Side-chain swaps in a minibinder against 16S rRNA aminocarboxypropyltransferase

The starting design was a 74-residue minibinder that laid two helices against the 16S rRNA aminocarboxypropyltransferase of the TACK group. All structures and binding effects described here were inferred by computation, and none was observed experimentally.

Target sequence: MQEPQDEINLYVYMAGECDPRRCTASKLVKFGLVKPIYKVKELPRKCIILNPMAVEVLSAKDREIAIARGIIAIDCSWKTAQDFFSKVRLRGIHRRLPKLIAVNPINFGNPHILSTAEALAASLYILGFTSQAQKIMSIFKWGPHFFEINKNVLEVSH

Starting binder sequence: MSKEERYVAEIKKYFNQNLPLYFRLDDAEERLRHPDKISKAQIKRDKKEAARLEKEIEKIWAKLRKVVKKYFGQ

Predicted structure:
């Protein structure tokens, strides 16, 4: 009997340079935890695309798509996600996350704006890949606090 | 002022306190990942500094948790 899928593919579109020392996407790439994509045309098709403008919220019903195709996060350096998605049409399954509390120190000023790492970890948790979610957040000292602070939202996982 | 705006105003100083601590911790840990590139004295200083920073960060998180619980019941 084949063992269950333990991890899914994580892709990050590196849209622009944030400060590399502050960028969670860059650290995830450095540690081999995500696959970086530098050109829109190279993004894999039919993936779940994390999009704060999306109509539908990510839920456990998206698990089969995530297993088959993976998840894409967009790492915009200093541009808002709204600006990126207004200019670039990505083919895939667009989902937003439920309202979560950011714990990364980089996004102070608006704690509801998740870093790329937090967005991916929340997605993995909601989809039932909690071990992978914990793994990617383990490279950040603030990472475990994300799950603790958002426990009620994440454990009601859809 | 909305509930969310009051939360941001109250918690902002704790995030501002944490940010430089995390940068300093990351710098120390990056040097420690390459111990052949630094002196034994620097290794000792970086280990001590990392431990101190982790403690300070956790104290600030204790305060952050109280603010989160006040506004969101968590």
């Amino acid at each position: 009997m084949q063992e269950p899928q333990d991890e899914i593919n994580l892709y990050v579109y590196m849209a622009g340079e944030c400060d590399p020392r502050r960028c969670t996407a860059s650290k995830l790439v450095k540690f081999g935890l995500v696959k970086p994509i530098y050109k829109v045309k190279e993004l894999p098709r039919k993936c779940i695309i994390l999009n704060p403008m999306a109509v539908e919220v990510l839920s456990a019903k998206d698990r089969e798509i995530a297993i088959a195709r993976g998840i894409i996060a967009i790492d915009c350096s200093w541009k808002t996600a709204q600006d990126f998605f207004s200019k670039v049409r990505l083919r895939g399954i667009h989902r937003r996350l439920p309202k979560l509390i950011a714990v990364n120190p980089i996004n102070f000023g608006n704690p509801h704006i998740l870093s790329t790492a937090e967005a991916l970890a929340a997605s993995l948790y909601i989809l039932g890949f909690t071990s992978q979610a914990q793994k990617i957040m383990s490279i950040f000292k603030w990472g475990p606090h994300f799950f603790e602070i958002n426990k009620n939202v994440l454990e009601v996982s859809h | 002022m909305s509930k969310e705006e009051r939360y941001v105003a109250e918690i902002k100083k704790y995030f501002n306190q944490n940010l430089p601590l995390y940068f300093r911790l990351d710098d120390a840990e990056e040097r420690l990942r390459h111990p052949d590139k630094i002196s034994k004295a620097q290794i000792k200083r970086d280990k001590k500094e990392a431990a101190r920073l982790e403690k300070e960060i956790e104290k600030i998180w204790a305060k952050l948790r109280k603010v989160v619980k006040k506004y969101f019941g968590q």

Helix 1 of the binder ran along a target loop containing V103, P105, F108 and P111. Helix 2 lay against the target helix bearing H145, E148 and I149, and acidic residues on both binder helices paired with target K141. Each trial altered the incumbent, meaning the best design so far, and was ranked against it.

1. W61→R, in helix 2, ranked worse than the starting design. The tryptophan had rested against target V103, H145 and I149, whereas the arginine variant could not be placed reliably. A flexible, charged side chain was probably a poor substitute for a broad ring on this largely nonpolar patch.

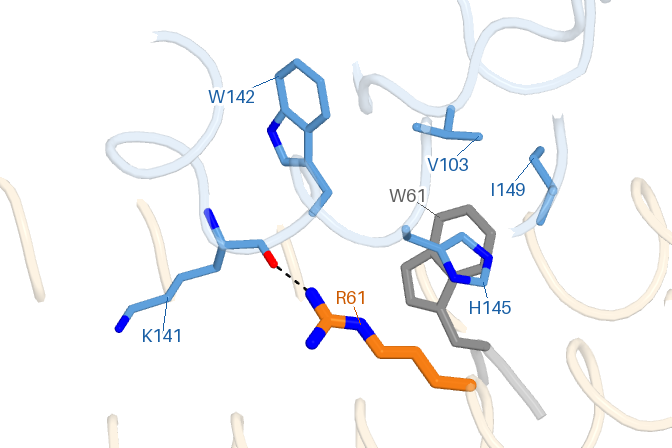
W61→R, with the old side chain in gray, the new in orange, and target V103, K141, W142, H145 and I149 in blue. The close-ups each come from a single predicted structure, whose polar contacts are dashed; some don't hold up in repeat predictions, and the text doesn't count them.

2. E4→A + W61→K ranked far lower. In helix 1, E4 had formed a salt bridge with target K99 and a hydrogen bond to target H112. With both its carboxylate and the W61 ring gone, no dependable binding arrangement emerged, and the cost could not be divided between the swaps.

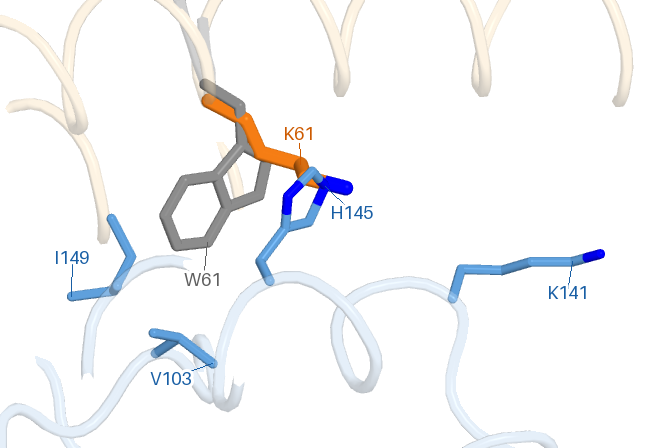
W61→K, laid onto the earlier pose, with target V103, K141, H145 and I149.

3. F23→M left the ranking about level. The helix 1 phenylalanine had leaned on target R22, which methionine only grazed, suggesting that this contact contributed little. The starting design remained the incumbent.

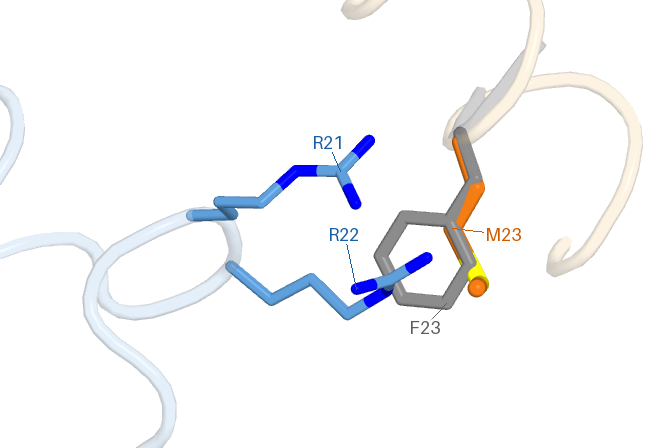
F23→M beside target R21 and R22.

4. F72→W ranked higher and became the incumbent. Near the end of helix 2, phenylalanine had contacted target I101; the larger tryptophan met target N152 instead, and the binder shifted. Binder Y7 and V8 now covered target I101, and Y7 hydrogen-bonded to the backbone of target I149. These gains apparently outweighed the lost contacts of E4 with target H112 and of Y7 with target P111.

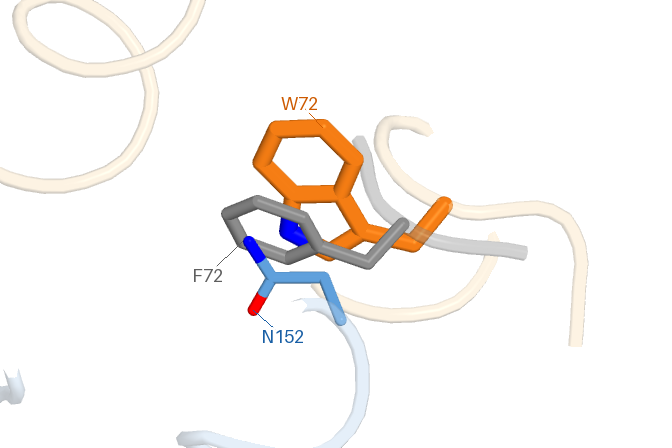
F72→W with target N152, the old binder laid onto the new pose.

5. W61→K was predicted to bind far more weakly than the new incumbent. Removing the ring from target V103, H145 and I149 again left the binder's placement uncertain. This time the lysine stood alone, so the swap was sufficient for a large penalty.

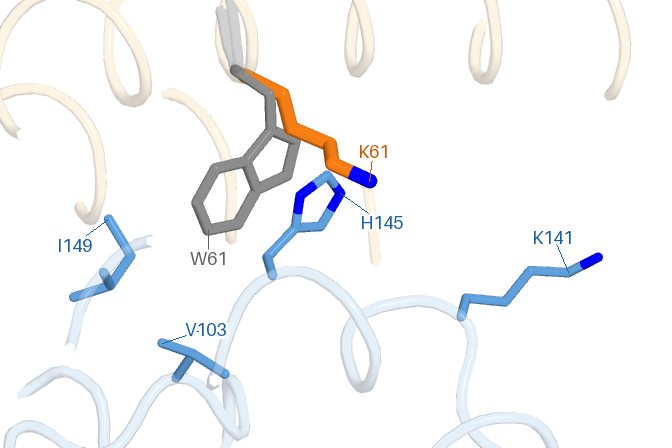
W61→K, superposed on the earlier pose, near target V103, K141, H145 and I149.

6. L64→I + W72→P, both in helix 2, ranked lower. Isoleucine brushed target I149 much as leucine had, but proline gave up the contact with target N152, and binder Y7 lost its hydrogen bond. Proline lacks a backbone NH and may also have disturbed the end of the helix, making it the likelier cause.

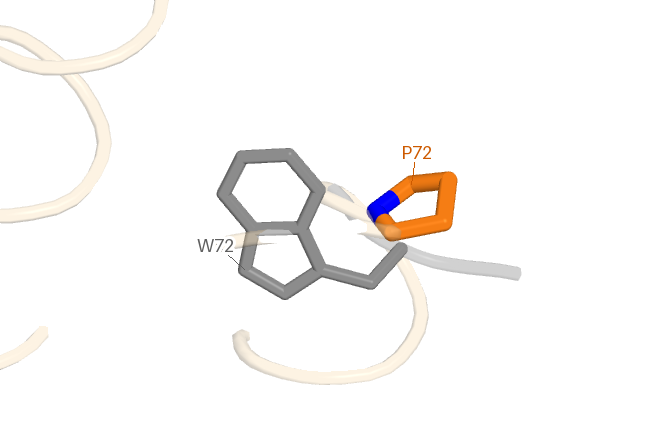
W72→P, the old binder laid onto the new pose, with no target residue near enough to draw.

7. With K12→L + F15→N in helix 1, the design ranked worse. Position 12 merely traded a glancing contact with target G109 for one with P111. Binder F15, however, had nestled among target I101, V103, F108 and I149. Asparagine offered a hydrogen bond to the backbone of target A102, probably poor compensation for that nonpolar packing.

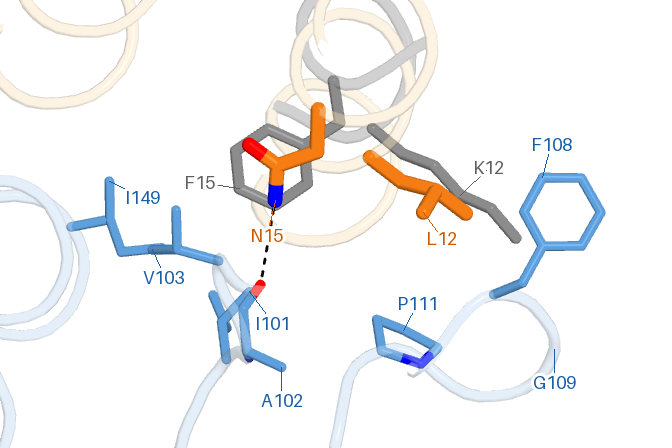
K12→L + F15→N with target I101, A102, V103, F108, G109, P111 and I149.

8. Y7→V + L19→M ranked lower. Methionine kept leucine's contacts with target P105 and F108 and added I106, but valine reproduced neither the tyrosine's packing against target I101 nor its hydrogen bond. The binder shifted, drawing F15 away from target F108 and I149. Either helix 1 swap could have contributed.

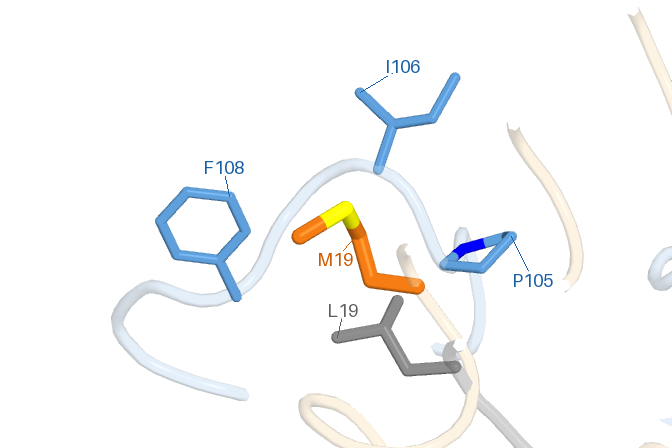
L19→M against target P105, I106 and F108.

9. K12→M + L19→A ranked far higher, and both swaps were carried forward. Lysine had only skimmed target G109, whereas methionine settled against target P111, whose ring suits a nonpolar partner. Alanine still met target P105, although binder positions 15 and 19 both lost contact with target F108. Better packing at 12 or less crowding at 19 might explain the gain, but neither swap was tested alone.

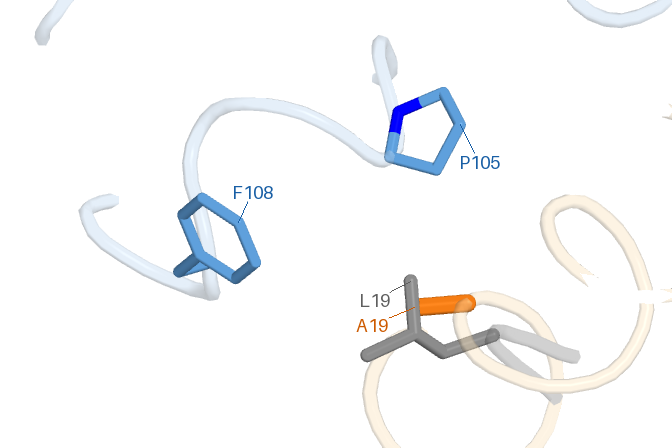
L19→A against target P105 and F108.

10. I11→F + W61→L ranked far worse. Binder I11, in helix 1, had sat against target I101 and I149, and W61 against target H145 and I149. The variant had no trustworthy pose even though both replacements were hydrophobic, which suggested that size and shape mattered at one or both sites.

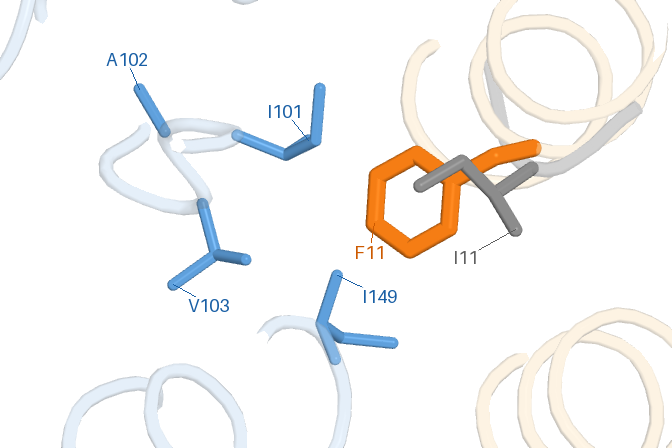
I11→F near target I101, A102, V103 and I149.

11. Y22→E, in helix 1, was predicted to bind far more weakly. Tyrosine had spanned target P105, K141 and W142, while glutamate retained only P105. The acid formed no salt bridge with the nearby target lysine, so aromatic surface seemed to have been surrendered for nothing in return.

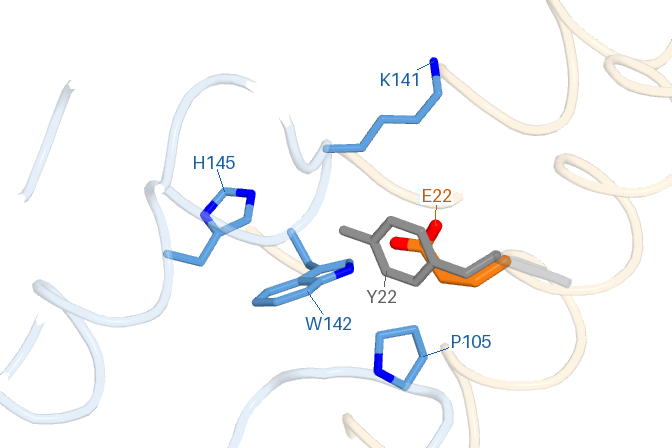
Y22→E with target P105, K141, W142 and H145.

12. The helix 1 pair M12→F + D27→W ranked lower. Phenylalanine reached target G109 as well as P111, and tryptophan grazed target R21 where aspartate had lacked a stable partner. Binder I11 lost contact with target I101, but otherwise the contacts did little to explain the decline.

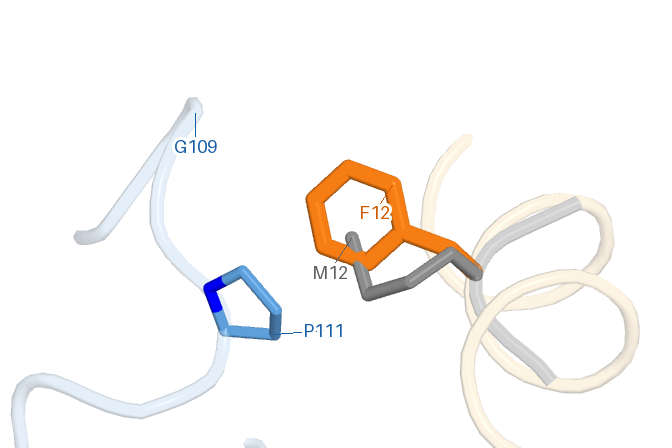
M12→F beside target G109 and P111.

13. Y7→G + N16→Y ranked far lower. Glycine removed the ring that covered target I101 and the hydrogen bond to target I149, and its flexibility may have loosened helix 1. The new tyrosine at 16 made only faint contact with target F108 and G109, while binder W72 left target N152. As in trial 8, the loss of Y7 was a plausible cause, though it was not isolated.

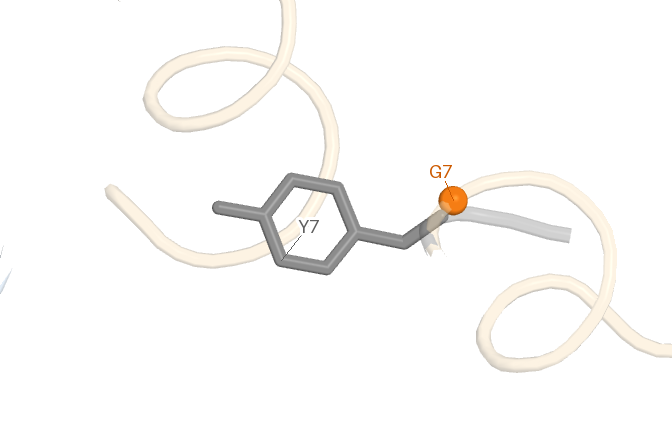
Y7→G, the old binder laid onto the new pose, with no target residue within drawing range.

14. F15→I + W61→A ranked worse. Isoleucine held target V103 but not I149, and alanine kept only a trace of the tryptophan's contact with target H145. Both helices thus withdrew packing from target I149, which probably left this hydrophobic patch poorly covered.

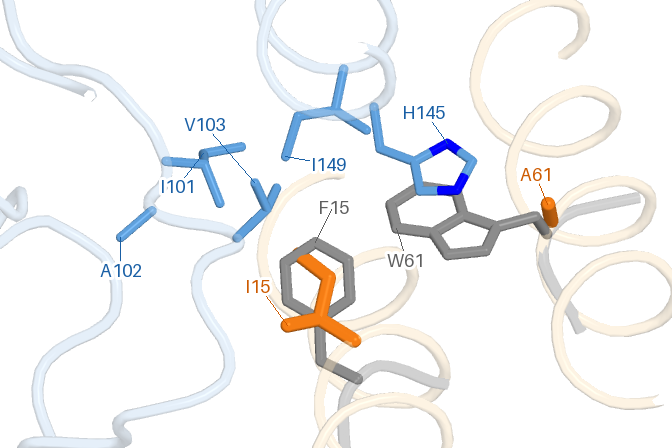
F15→I + W61→A with target I101, A102, V103, H145 and I149.

15. F23→M, repeated on the current incumbent, ranked about the same and was not kept. By now the phenylalanine lay against target P105, I106 and F108, all of which methionine touched only lightly, along with target R22. Close packing here again appeared dispensable.

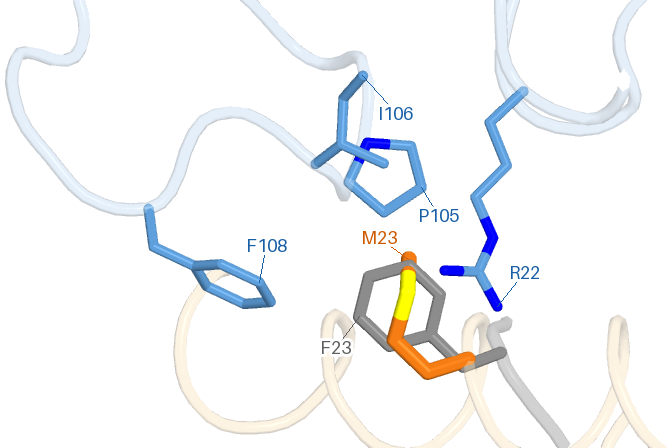
F23→M with target R22, P105, I106 and F108.

16. For Y22→F + E54→K, predicted binding was far weaker. Phenylalanine preserved the contacts with target P105, K141 and W142, whereas lysine in helix 2 abolished the salt bridge to target K141. Charge reversal near a target lysine was the likelier explanation, although a role for the tyrosine hydroxyl could not be excluded.

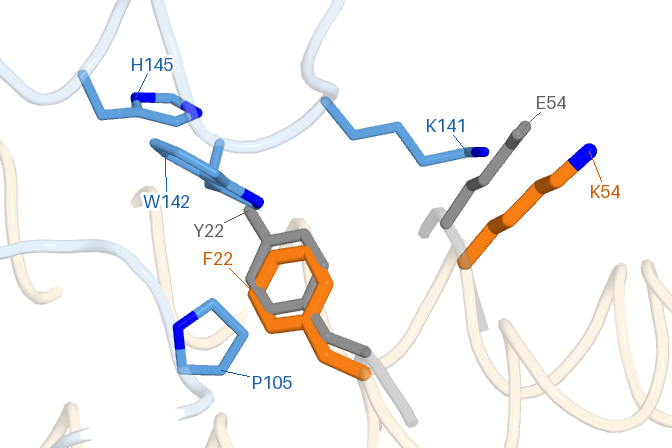
Y22→F + E54→K with target P105, K141, W142 and H145.

17. F15→L + L64→A ranked better and became the incumbent. Leucine at 15 stayed on target V103 but released I149, and alanine gave up a marginal contact with that same target isoleucine. Elsewhere, binder W61 gained a hydrogen bond to target H145, and F23 met target R22. The smaller side chains may have let the helices settle more favorably, but their separate effects were unresolved.

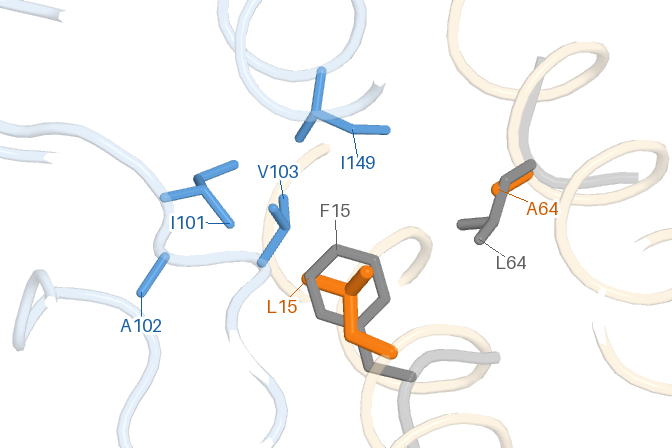
F15→L + L64→A with target I101, A102, V103 and I149.

18. D26→Q made no appreciable difference to the ranking, and the incumbent stood. The helix 1 salt bridge to target R21 dwindled to a light touch, and binder F23 lost target F108. Neither interaction seemed to carry much weight.

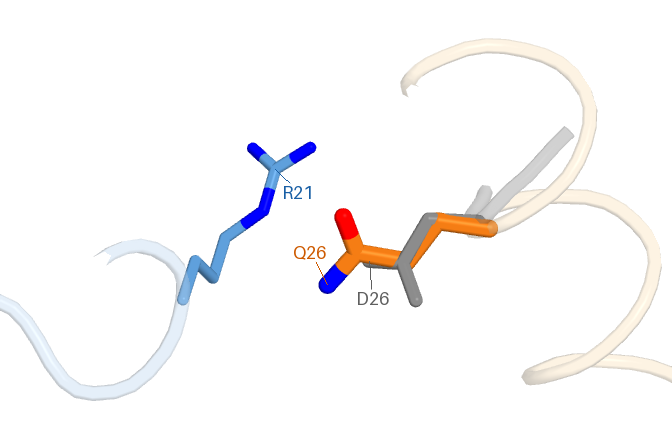
D26→Q beside target R21.

The best design overall came from trial 17. It carried K12→M + F15→L + L19→A + L64→A + F72→W, ranked far better than the start, and had a confidently predicted interface.

Final binder sequence: MSKEERYVAEIMKYLNQNAPLYFRLDDAEERLRHPDKISKAQIKRDKKEAARLEKEIEKIWAKARKVVKKYWGQ

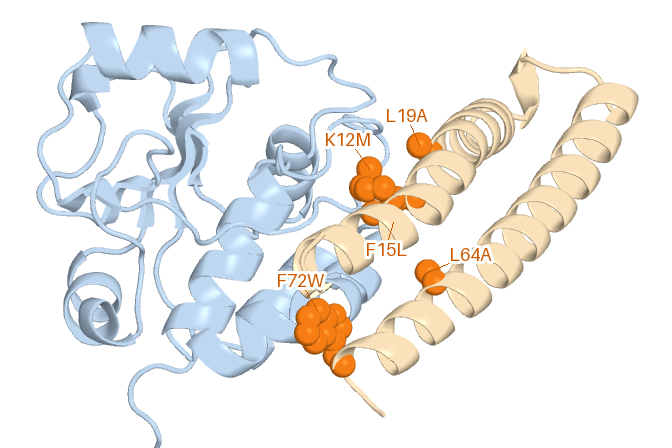
The final complex, with the target in pale blue, the binder in pale orange, and side chains that differ from the start as orange spheres.

Against this target, the predictions favored an interface carried by well-placed aromatic residues. The clearest were binder W61, over target V103, H145 and I149, and binder Y22, against target P105 and W142. Tryptophan was preferred at binder position 72, beside target N152. With less certainty, paired swaps supported binder Y7, which combined packing on target I101 with a hydrogen bond to the target backbone, and an acid at 54 facing target K141.

Around these anchors, the predictions favored modest nonpolar side chains on the binder: methionine at 12 together with alanine at 19, and leucine at 15 together with alanine at 64. Methionine at 23 and glutamine at 26 were tolerated. The changes to avoid were a positive charge in place of W61 and an acid in place of Y22, and probably also lysine at 54, asparagine at 15, proline at 72 or a small residue at 7.